# Substitution by substitution: a minibinder for a ferric uptake regulator

The surface this binder covers, on the ferric uptake regulation protein from Treponema, is a patchwork of helices and loops. Arginines are plentiful, with tyrosines and aliphatic side chains among them. The binder is a helical protein of 92 residues.

Target sequence, possibly a single domain of the protein: MTYFNEILNSFRKNGMRVTEQRKRLLSIILQNSDLSPKELFYIAHKEDDSIGRATVYRTVRLLQELGYIRRQYVTIVKKRQTDTV

Starting binder: MTKSEKLKVLHDYLVPLNFAGISVEEVAEAVAEVTPEFTRADTRRLIQLGREMDYATRRLDREPAPEVEREFNALFDRFSEIEERVEREEAQ

This is the structural model for those sequences.
């Protein structure tokens, strides 16, 4: 089982329907996993204008929760901004 | 911090799958202080809708109701537009 297919199975186990849109988005995220959700949205939306901002953010959050990608952006921001938020 | 920097930080808390250490009330208050245009009620509604969509997919194994998803997207896009506008204004 490829790493990509392992993640798709994890989506199914977590009640997330696997669509072609989500497969494309997953590919983009894995190829650019160090980018912020805002940057990932820009790339994904350019390739498929039906992909909304919320879809990207929810997908990134799920991958972070499941441990497939680092919470690099969110963790760094929370560490630096806890006294202002 | 600048207003745009605060909004960028708060933007990440508007998708609440697994945000920790900050309550919904704290996020709503912080957003409204930076931009009164996006009210405490707006922030609470946005987070609530996100939780409803997550509950549908993760606990009930079904698609979110279309109207829930449409309202979530509209509010999320409205916040993102405010953030981008503030960023542009601060860059001038």

All structures and binding outcomes here are computational predictions, not laboratory measurements. Each candidate is built on the best design so far.

## 1. P16L/D77E

Modeling suggests that with P16L/D77E the binder gains a great deal of affinity. The starting design cannot be placed reliably on the target. Now Leu16, ending binder helix 1, grazes target Val60, Arg61, Gln64 and Arg71, while Glu77 in helix 4 just reaches target Arg53. Removing proline may steady the helix, but neither substitution is tested alone. Both carry forward.

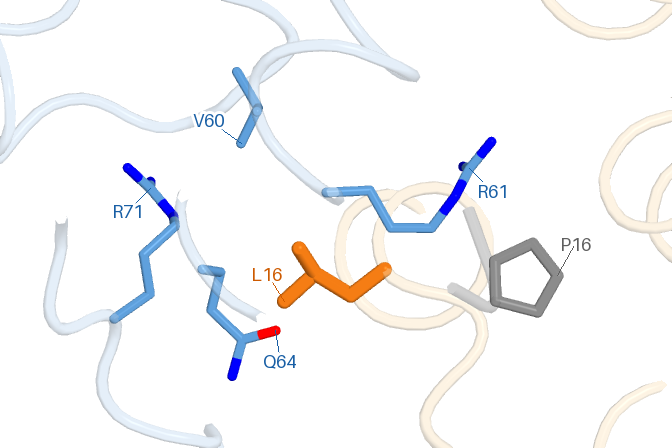
P16L with the old binder laid onto the new pose, showing the old side chain in gray, the new in orange, and target Val60, Arg61, Gln64 and Arg71 in blue. Only one of the repeated predictions is pictured each time, with dashes for its possible hydrogen bonds; the discussion ignores those that don't recur across predictions.

## 2. D61G

Against the best design so far, D61G is predicted to bind better, and it is kept. Asp61, in a binder loop, only brushes target Gly15, and glycine makes no lasting contact. Its flexibility may help neighbors settle: binder Arg58 gains a hydrogen bond to target Asn14 and escapes the like charge of target Arg61, while binder Glu77 forms a salt bridge with target Arg53.

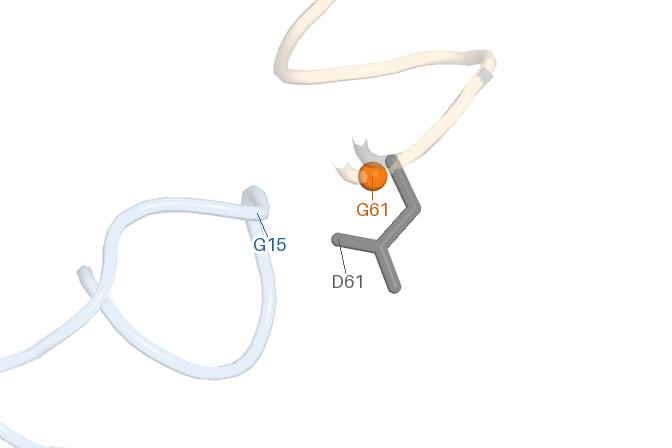
D61G, shown with target Gly15.

## 3. L16V/N73M

The L16V/N73M variant is expected to bind far less tightly, and is dropped. Binder Val16 rests against target Gln64 and Tyr73, as leucine does. In helix 4, Met73 lies against target Gly52, Arg53 and Ala54 but cannot reproduce Asn73's hydrogen bond to the Ala54 backbone. That loss is a plausible cause, though valine's poorer fit in helices could contribute.

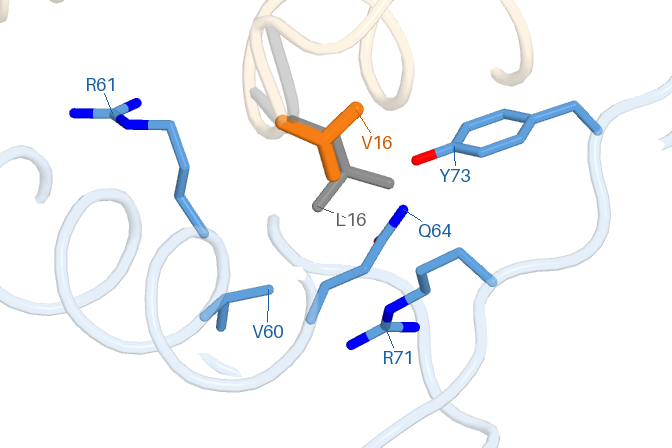
L16V among target Val60, Arg61, Gln64, Arg71 and Tyr73.

## 4. K6R

Incorporating K6R leaves predicted affinity about the same. Lys6 in binder helix 1 has no stable partner, whereas arginine reaches target Ile76. The added contact brings no evident benefit, so lysine stays.

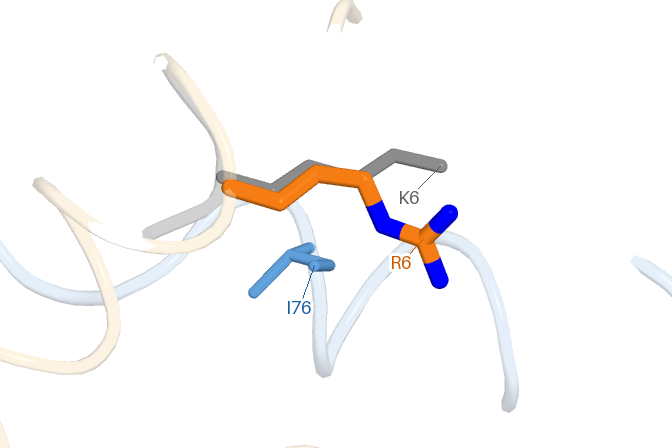
K6R, shown with target Ile76.

## 5. E84G

With E84G, modeled binding weakens. Glu84 in binder helix 4 forms a salt bridge with target Lys38 and a hydrogen bond to target Tyr42. Glycine gives up both and may also loosen the helix, so glutamate remains.

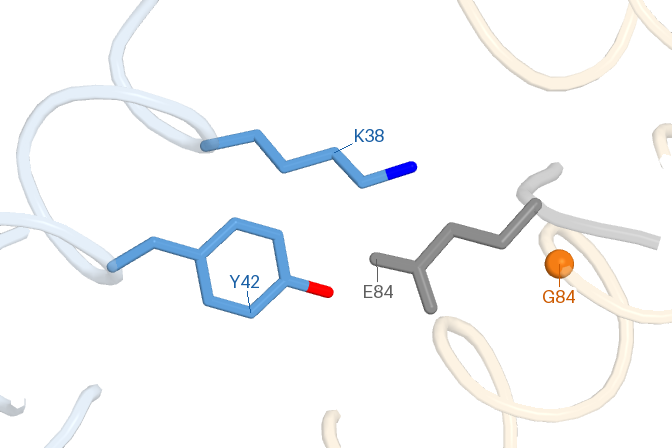
E84G beside target Lys38 and Tyr42.

## 6. L16Q

In the L16Q variant, the computed interaction is roughly preserved. Binder Leu16 sits against target Gln64 and Tyr73, while glutamine merely skims target Arg61. Leucine stays, but its packing looks dispensable. Since both residues suit helices, backbone shape may matter more here than hydrophobicity.

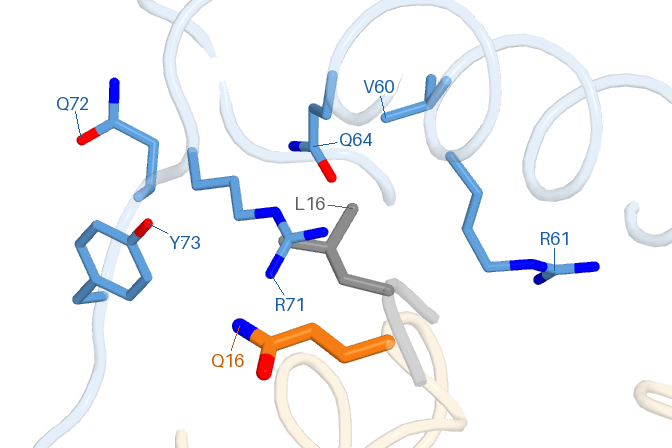
L16Q with target Val60, Arg61, Gln64, Arg71, Gln72 and Tyr73.

## 7. Y13N/F76Q

Modeling suggests that Y13N/F76Q costs the binder much of its affinity. Tyr13 in helix 1 hydrogen-bonds to the backbone of target Val74 and leans on Ile76; asparagine only rests against Val74. Phe76 in helix 4 contacts target Arg53 and Tyr57; glutamine keeps just Tyr57. Broad aromatic rings probably cover these surfaces better than amides, though the two effects cannot be separated. Neither substitution is kept.

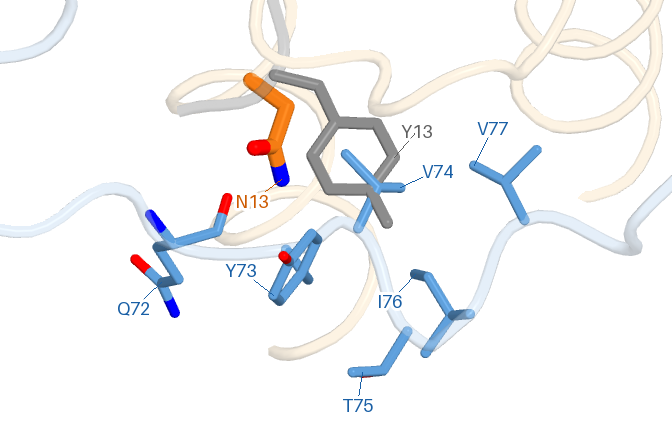
Y13N alongside the target stretch from Gln72 to Val77.

## 8. A30G/S80Y

Compared with the best design so far, A30G/S80Y is predicted to be far worse, and is discarded. Position 30 in binder helix 2 has no steady target contact either way, but glycine could destabilize the fold. In helix 4, Ser80 lightly touches target Lys38, Tyr42 and Arg53. Tyrosine presses against Lys38 and Arg53, and binder Glu84 loses its hydrogen bond to Tyr42, suggesting crowding. Either substitution could be responsible.

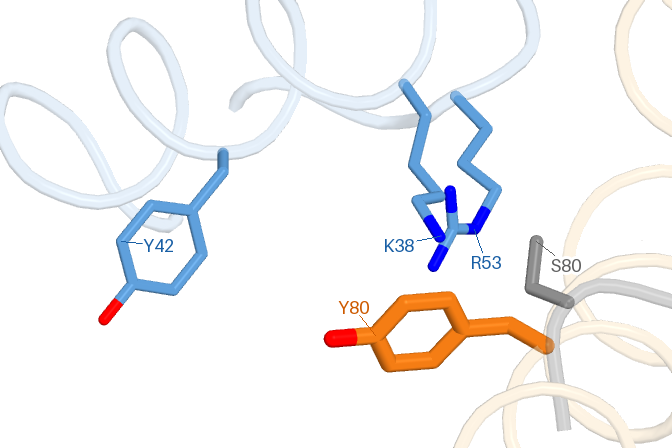
S80Y among target Lys38, Tyr42 and Arg53.

## 9. R58N

Taken alone, R58N may well bind less tightly, according to the prediction. Arg58 in binder helix 3 hydrogen-bonds to target Asn14 and pairs with the negative charge of target Glu65. Asparagine, shorter and neutral, scarcely reaches Asn14. Length and charge both seem useful, and arginine stays.

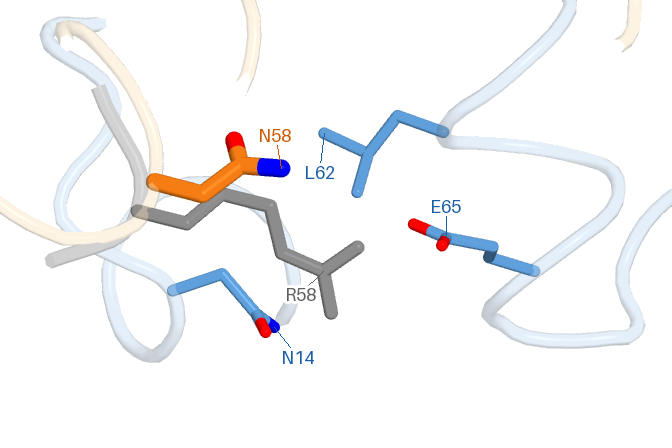
R58N with target Asn14, Leu62 and Glu65.

## 10. V15A

Incorporating V15A is predicted to boost affinity, and it carries forward. Either residue, in binder helix 1, nestles against target Pro37 and Tyr57 and hydrogen-bonds through its backbone to target Arg61.

The differences lie elsewhere. Binder Tyr13 gains a hydrogen bond to the target's Ile76 backbone, and binder Leu16 meets target Pro37 and Val60, although binder Glu84 loses its salt bridge to target Lys38. Small, helix-friendly alanine may let helix 1 seat more comfortably.

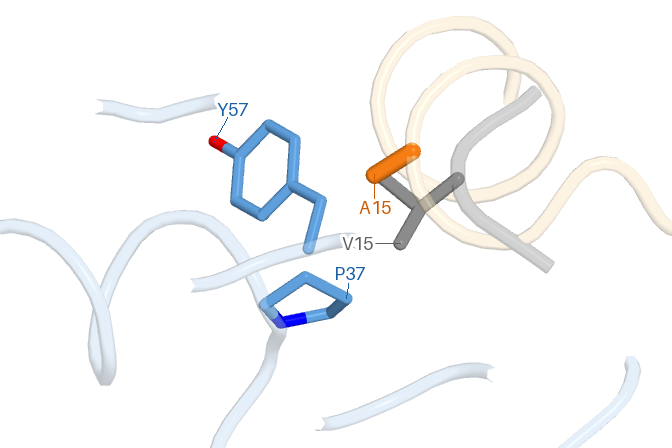
V15A beside target Pro37 and Tyr57.

## 11. L10I

With L10I, computed binding holds steady. Both isomers contact target Ile76 from binder helix 1, so either hydrophobic shape appears adequate. Leucine is retained.

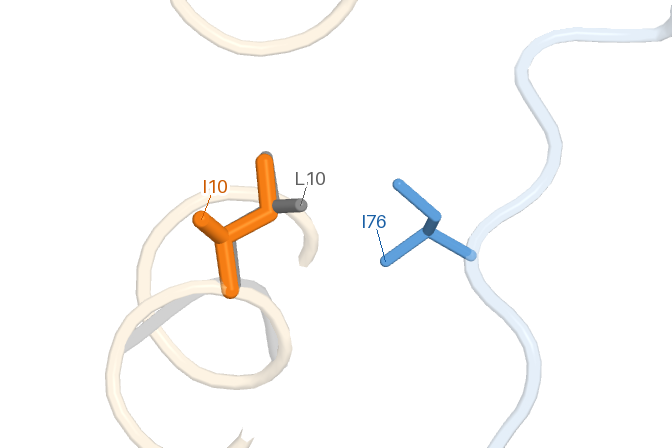
L10I, shown with target Ile76.

## 12. E77T

In the E77T variant, predicted binding is essentially unchanged. Binder Glu77 forms a salt bridge with target Arg53, which threonine hardly reaches. The bridge apparently adds little, as often happens when water competes for charged groups. Glutamate stays.

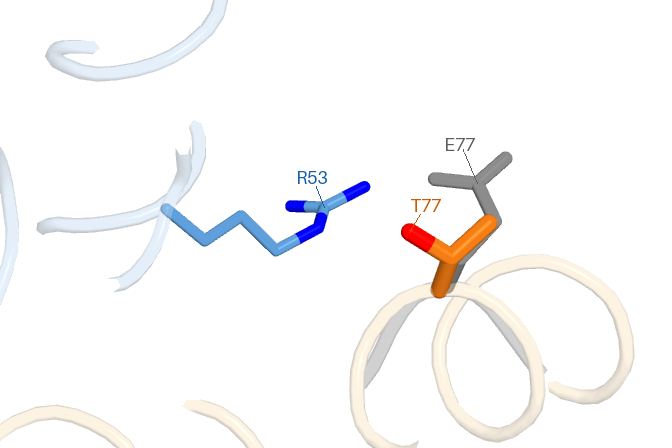
E77T, shown with target Arg53.

## 13. D12I/P64K

Modeling suggests a large loss of affinity with D12I/P64K, which is set aside. Asp12 in binder helix 1 grazes target Ser36 and Pro37; isoleucine instead meets target Tyr73, Ile76 and Val77 in a shifted pose. In a binder loop, Pro64 rests on target Arg58, whereas lysine finds no partner and may be repelled. Binder Val9, Leu10 and Tyr13 also lose contacts with target Val74 or Ile76. Which substitution drives the shift is unresolved.

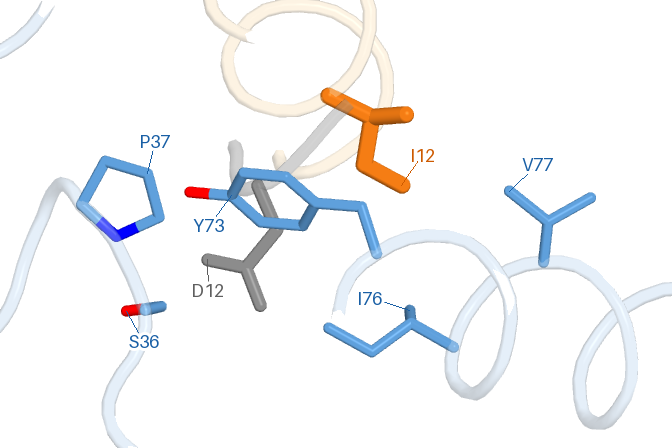
D12I with target Ser36, Pro37, Tyr73, Ile76 and Val77.

## 14. F72H

Set against the best design so far, F72H has far worse predicted binding. Phe72 in binder helix 4 spans target Arg53, Ala54 and Tyr57, while the smaller, more polar histidine keeps only Ala54. Over in helix 1, Val9 and Tyr13 lose contacts too, suggesting that phenylalanine helps position the whole binder. It stays.

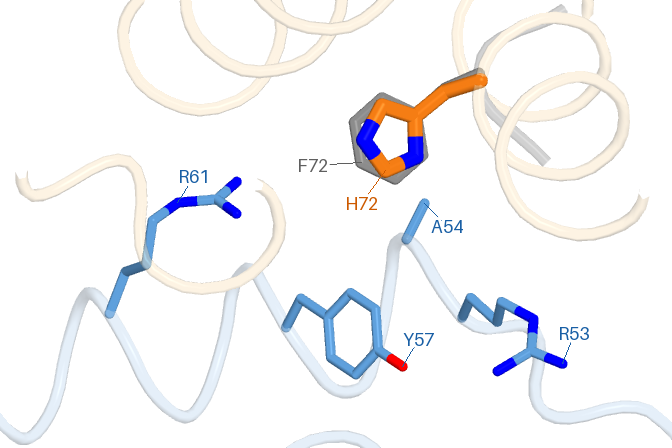
F72H among target Arg53, Ala54, Tyr57 and Arg61.

## 15. L17G

On its own, L17G is expected to bind less tightly, and is not kept. Leu17, in the loop after binder helix 1, lies along target Arg61, which glycine only brushes. The pose shifts and helix 1 loses contacts with target Val74 and Ile76. Arginine's hydrocarbon stem offers a packing surface, and leucine may brace the binder against it.

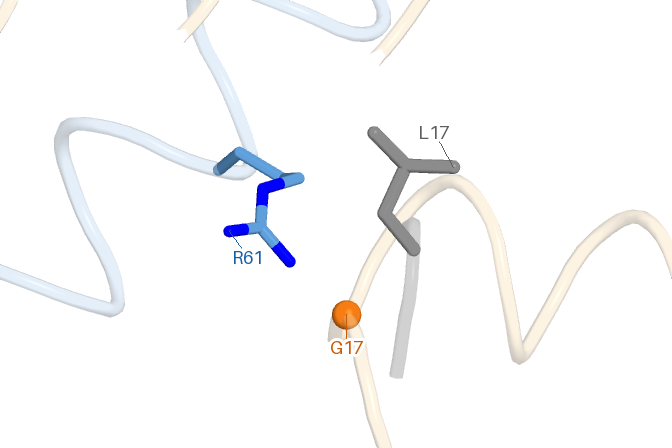
L17G, shown with target Arg61.

## 16. E83M

Incorporating E83M reduces predicted affinity. Glu83 in binder helix 4 lies against target Lys38 and forms a salt bridge with it, while neutral methionine makes only glancing contact. This charge pair seems to matter, and glutamate remains.

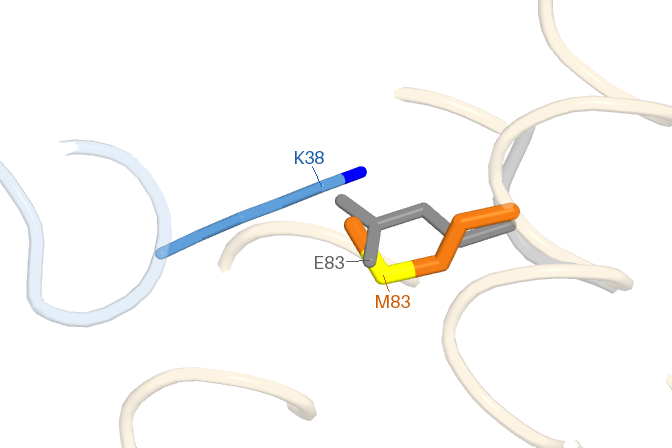
E83M beside target Lys38.

## 17. E84D

With E84D, modeled binding stays about level. Aspartate keeps binder Glu84's hydrogen bond to target Tyr42 and adds a salt bridge to target Lys38. Binder Phe72 and Ser80 lose contacts with target Arg53, perhaps offsetting the gain. Either acid appears to serve, and glutamate is kept.

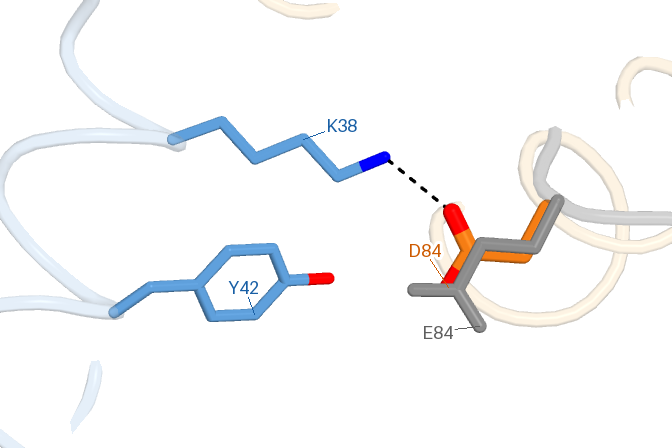
E84D beside target Lys38 and Tyr42.

## 18. N18E

In the N18E variant, the predicted interaction is about as strong as before. Asn18, in a binder loop, touches and hydrogen-bonds to target Tyr73; glutamate instead forms a salt bridge with target Arg71. This looks like an even trade, and asparagine stays.

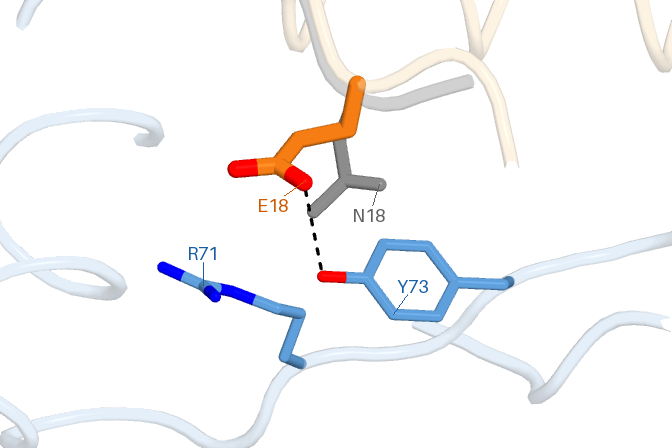
N18E with target Arg71 and Tyr73.

## 19. A15M/E84R

Modeling suggests that affinity falls sharply with A15M/E84R, so neither is kept. Binder Met15 adds target Val60 and Arg61 to alanine's packing partners, Pro37 and Tyr57, but loses the backbone hydrogen bond to Arg61. Binder Arg84 still hydrogen-bonds to target Tyr42, yet puts positive charge near target Arg53. Binder Val9 and Leu10 also lose their hydrophobic contacts. Crowding, repulsion or both could explain the result.

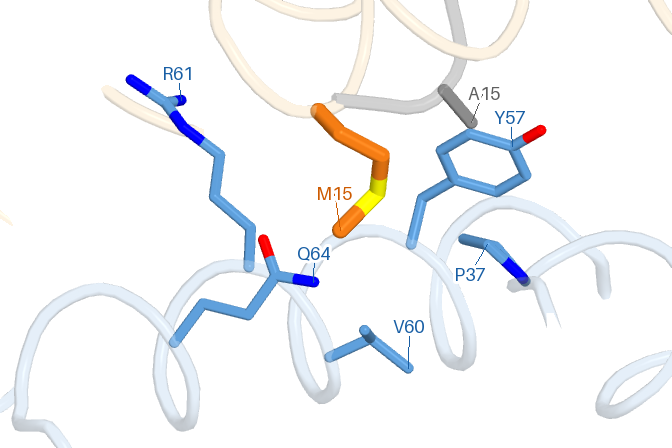
A15M with the old binder laid onto the new pose, showing target Pro37, Tyr57, Val60, Arg61 and Gln64.

## What this target wants from a binder

The best design overall is candidate 10, which carries V15A/L16 and the other retained changes, in full V15A/P16L/D61G/D77E. It has a confidently modeled interface and is predicted to bind far better than the start.

Final binder: MTKSEKLKVLHDYLALLNFAGISVEEVAEAVAEVTPEFTRADTRRLIQLGREMDYATRRLGREPAPEVEREFNALFERFSEIEERVEREEAQ

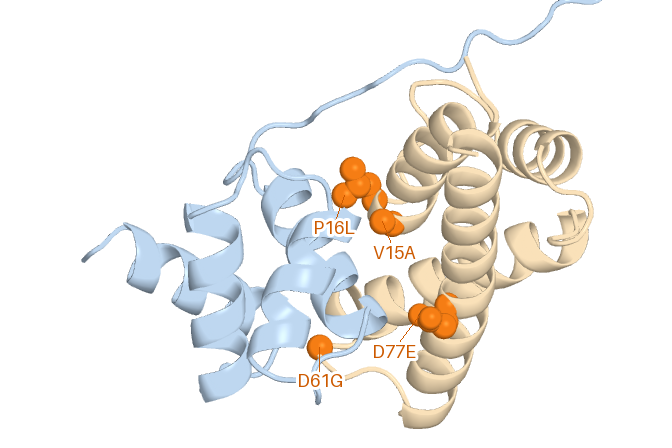
The final complex, with the target pale blue, the binder pale orange, and side chains that differ from the start as orange spheres.

The predictions favor a hydrophobic center. Binder Phe72 on target Arg53, Ala54 and Tyr57 has the clearest support, followed by binder Leu17 on target Arg61. Binder Tyr13, Phe76 and the hydrogen-bonding Asn73 also look valuable, though that evidence comes from paired substitutions.

Around this center, they favor matched polar partners: binder Arg58 for target Asn14 and Glu65, binder Glu83 for target Lys38, and an acid at binder position 84 for target Tyr42. Small residues do well at binder positions 15 (alanine) and 61 (glycine), while positions 6, 10, 16, 18 and 77 each tolerate an alternative.

The predictions argue against a polar ring at binder position 72, glycine at 17 or 84, and removing the charge at 58 or 83. More tentatively, they disfavor bulk at 15 or 80 and new positive charges beside the target's arginines.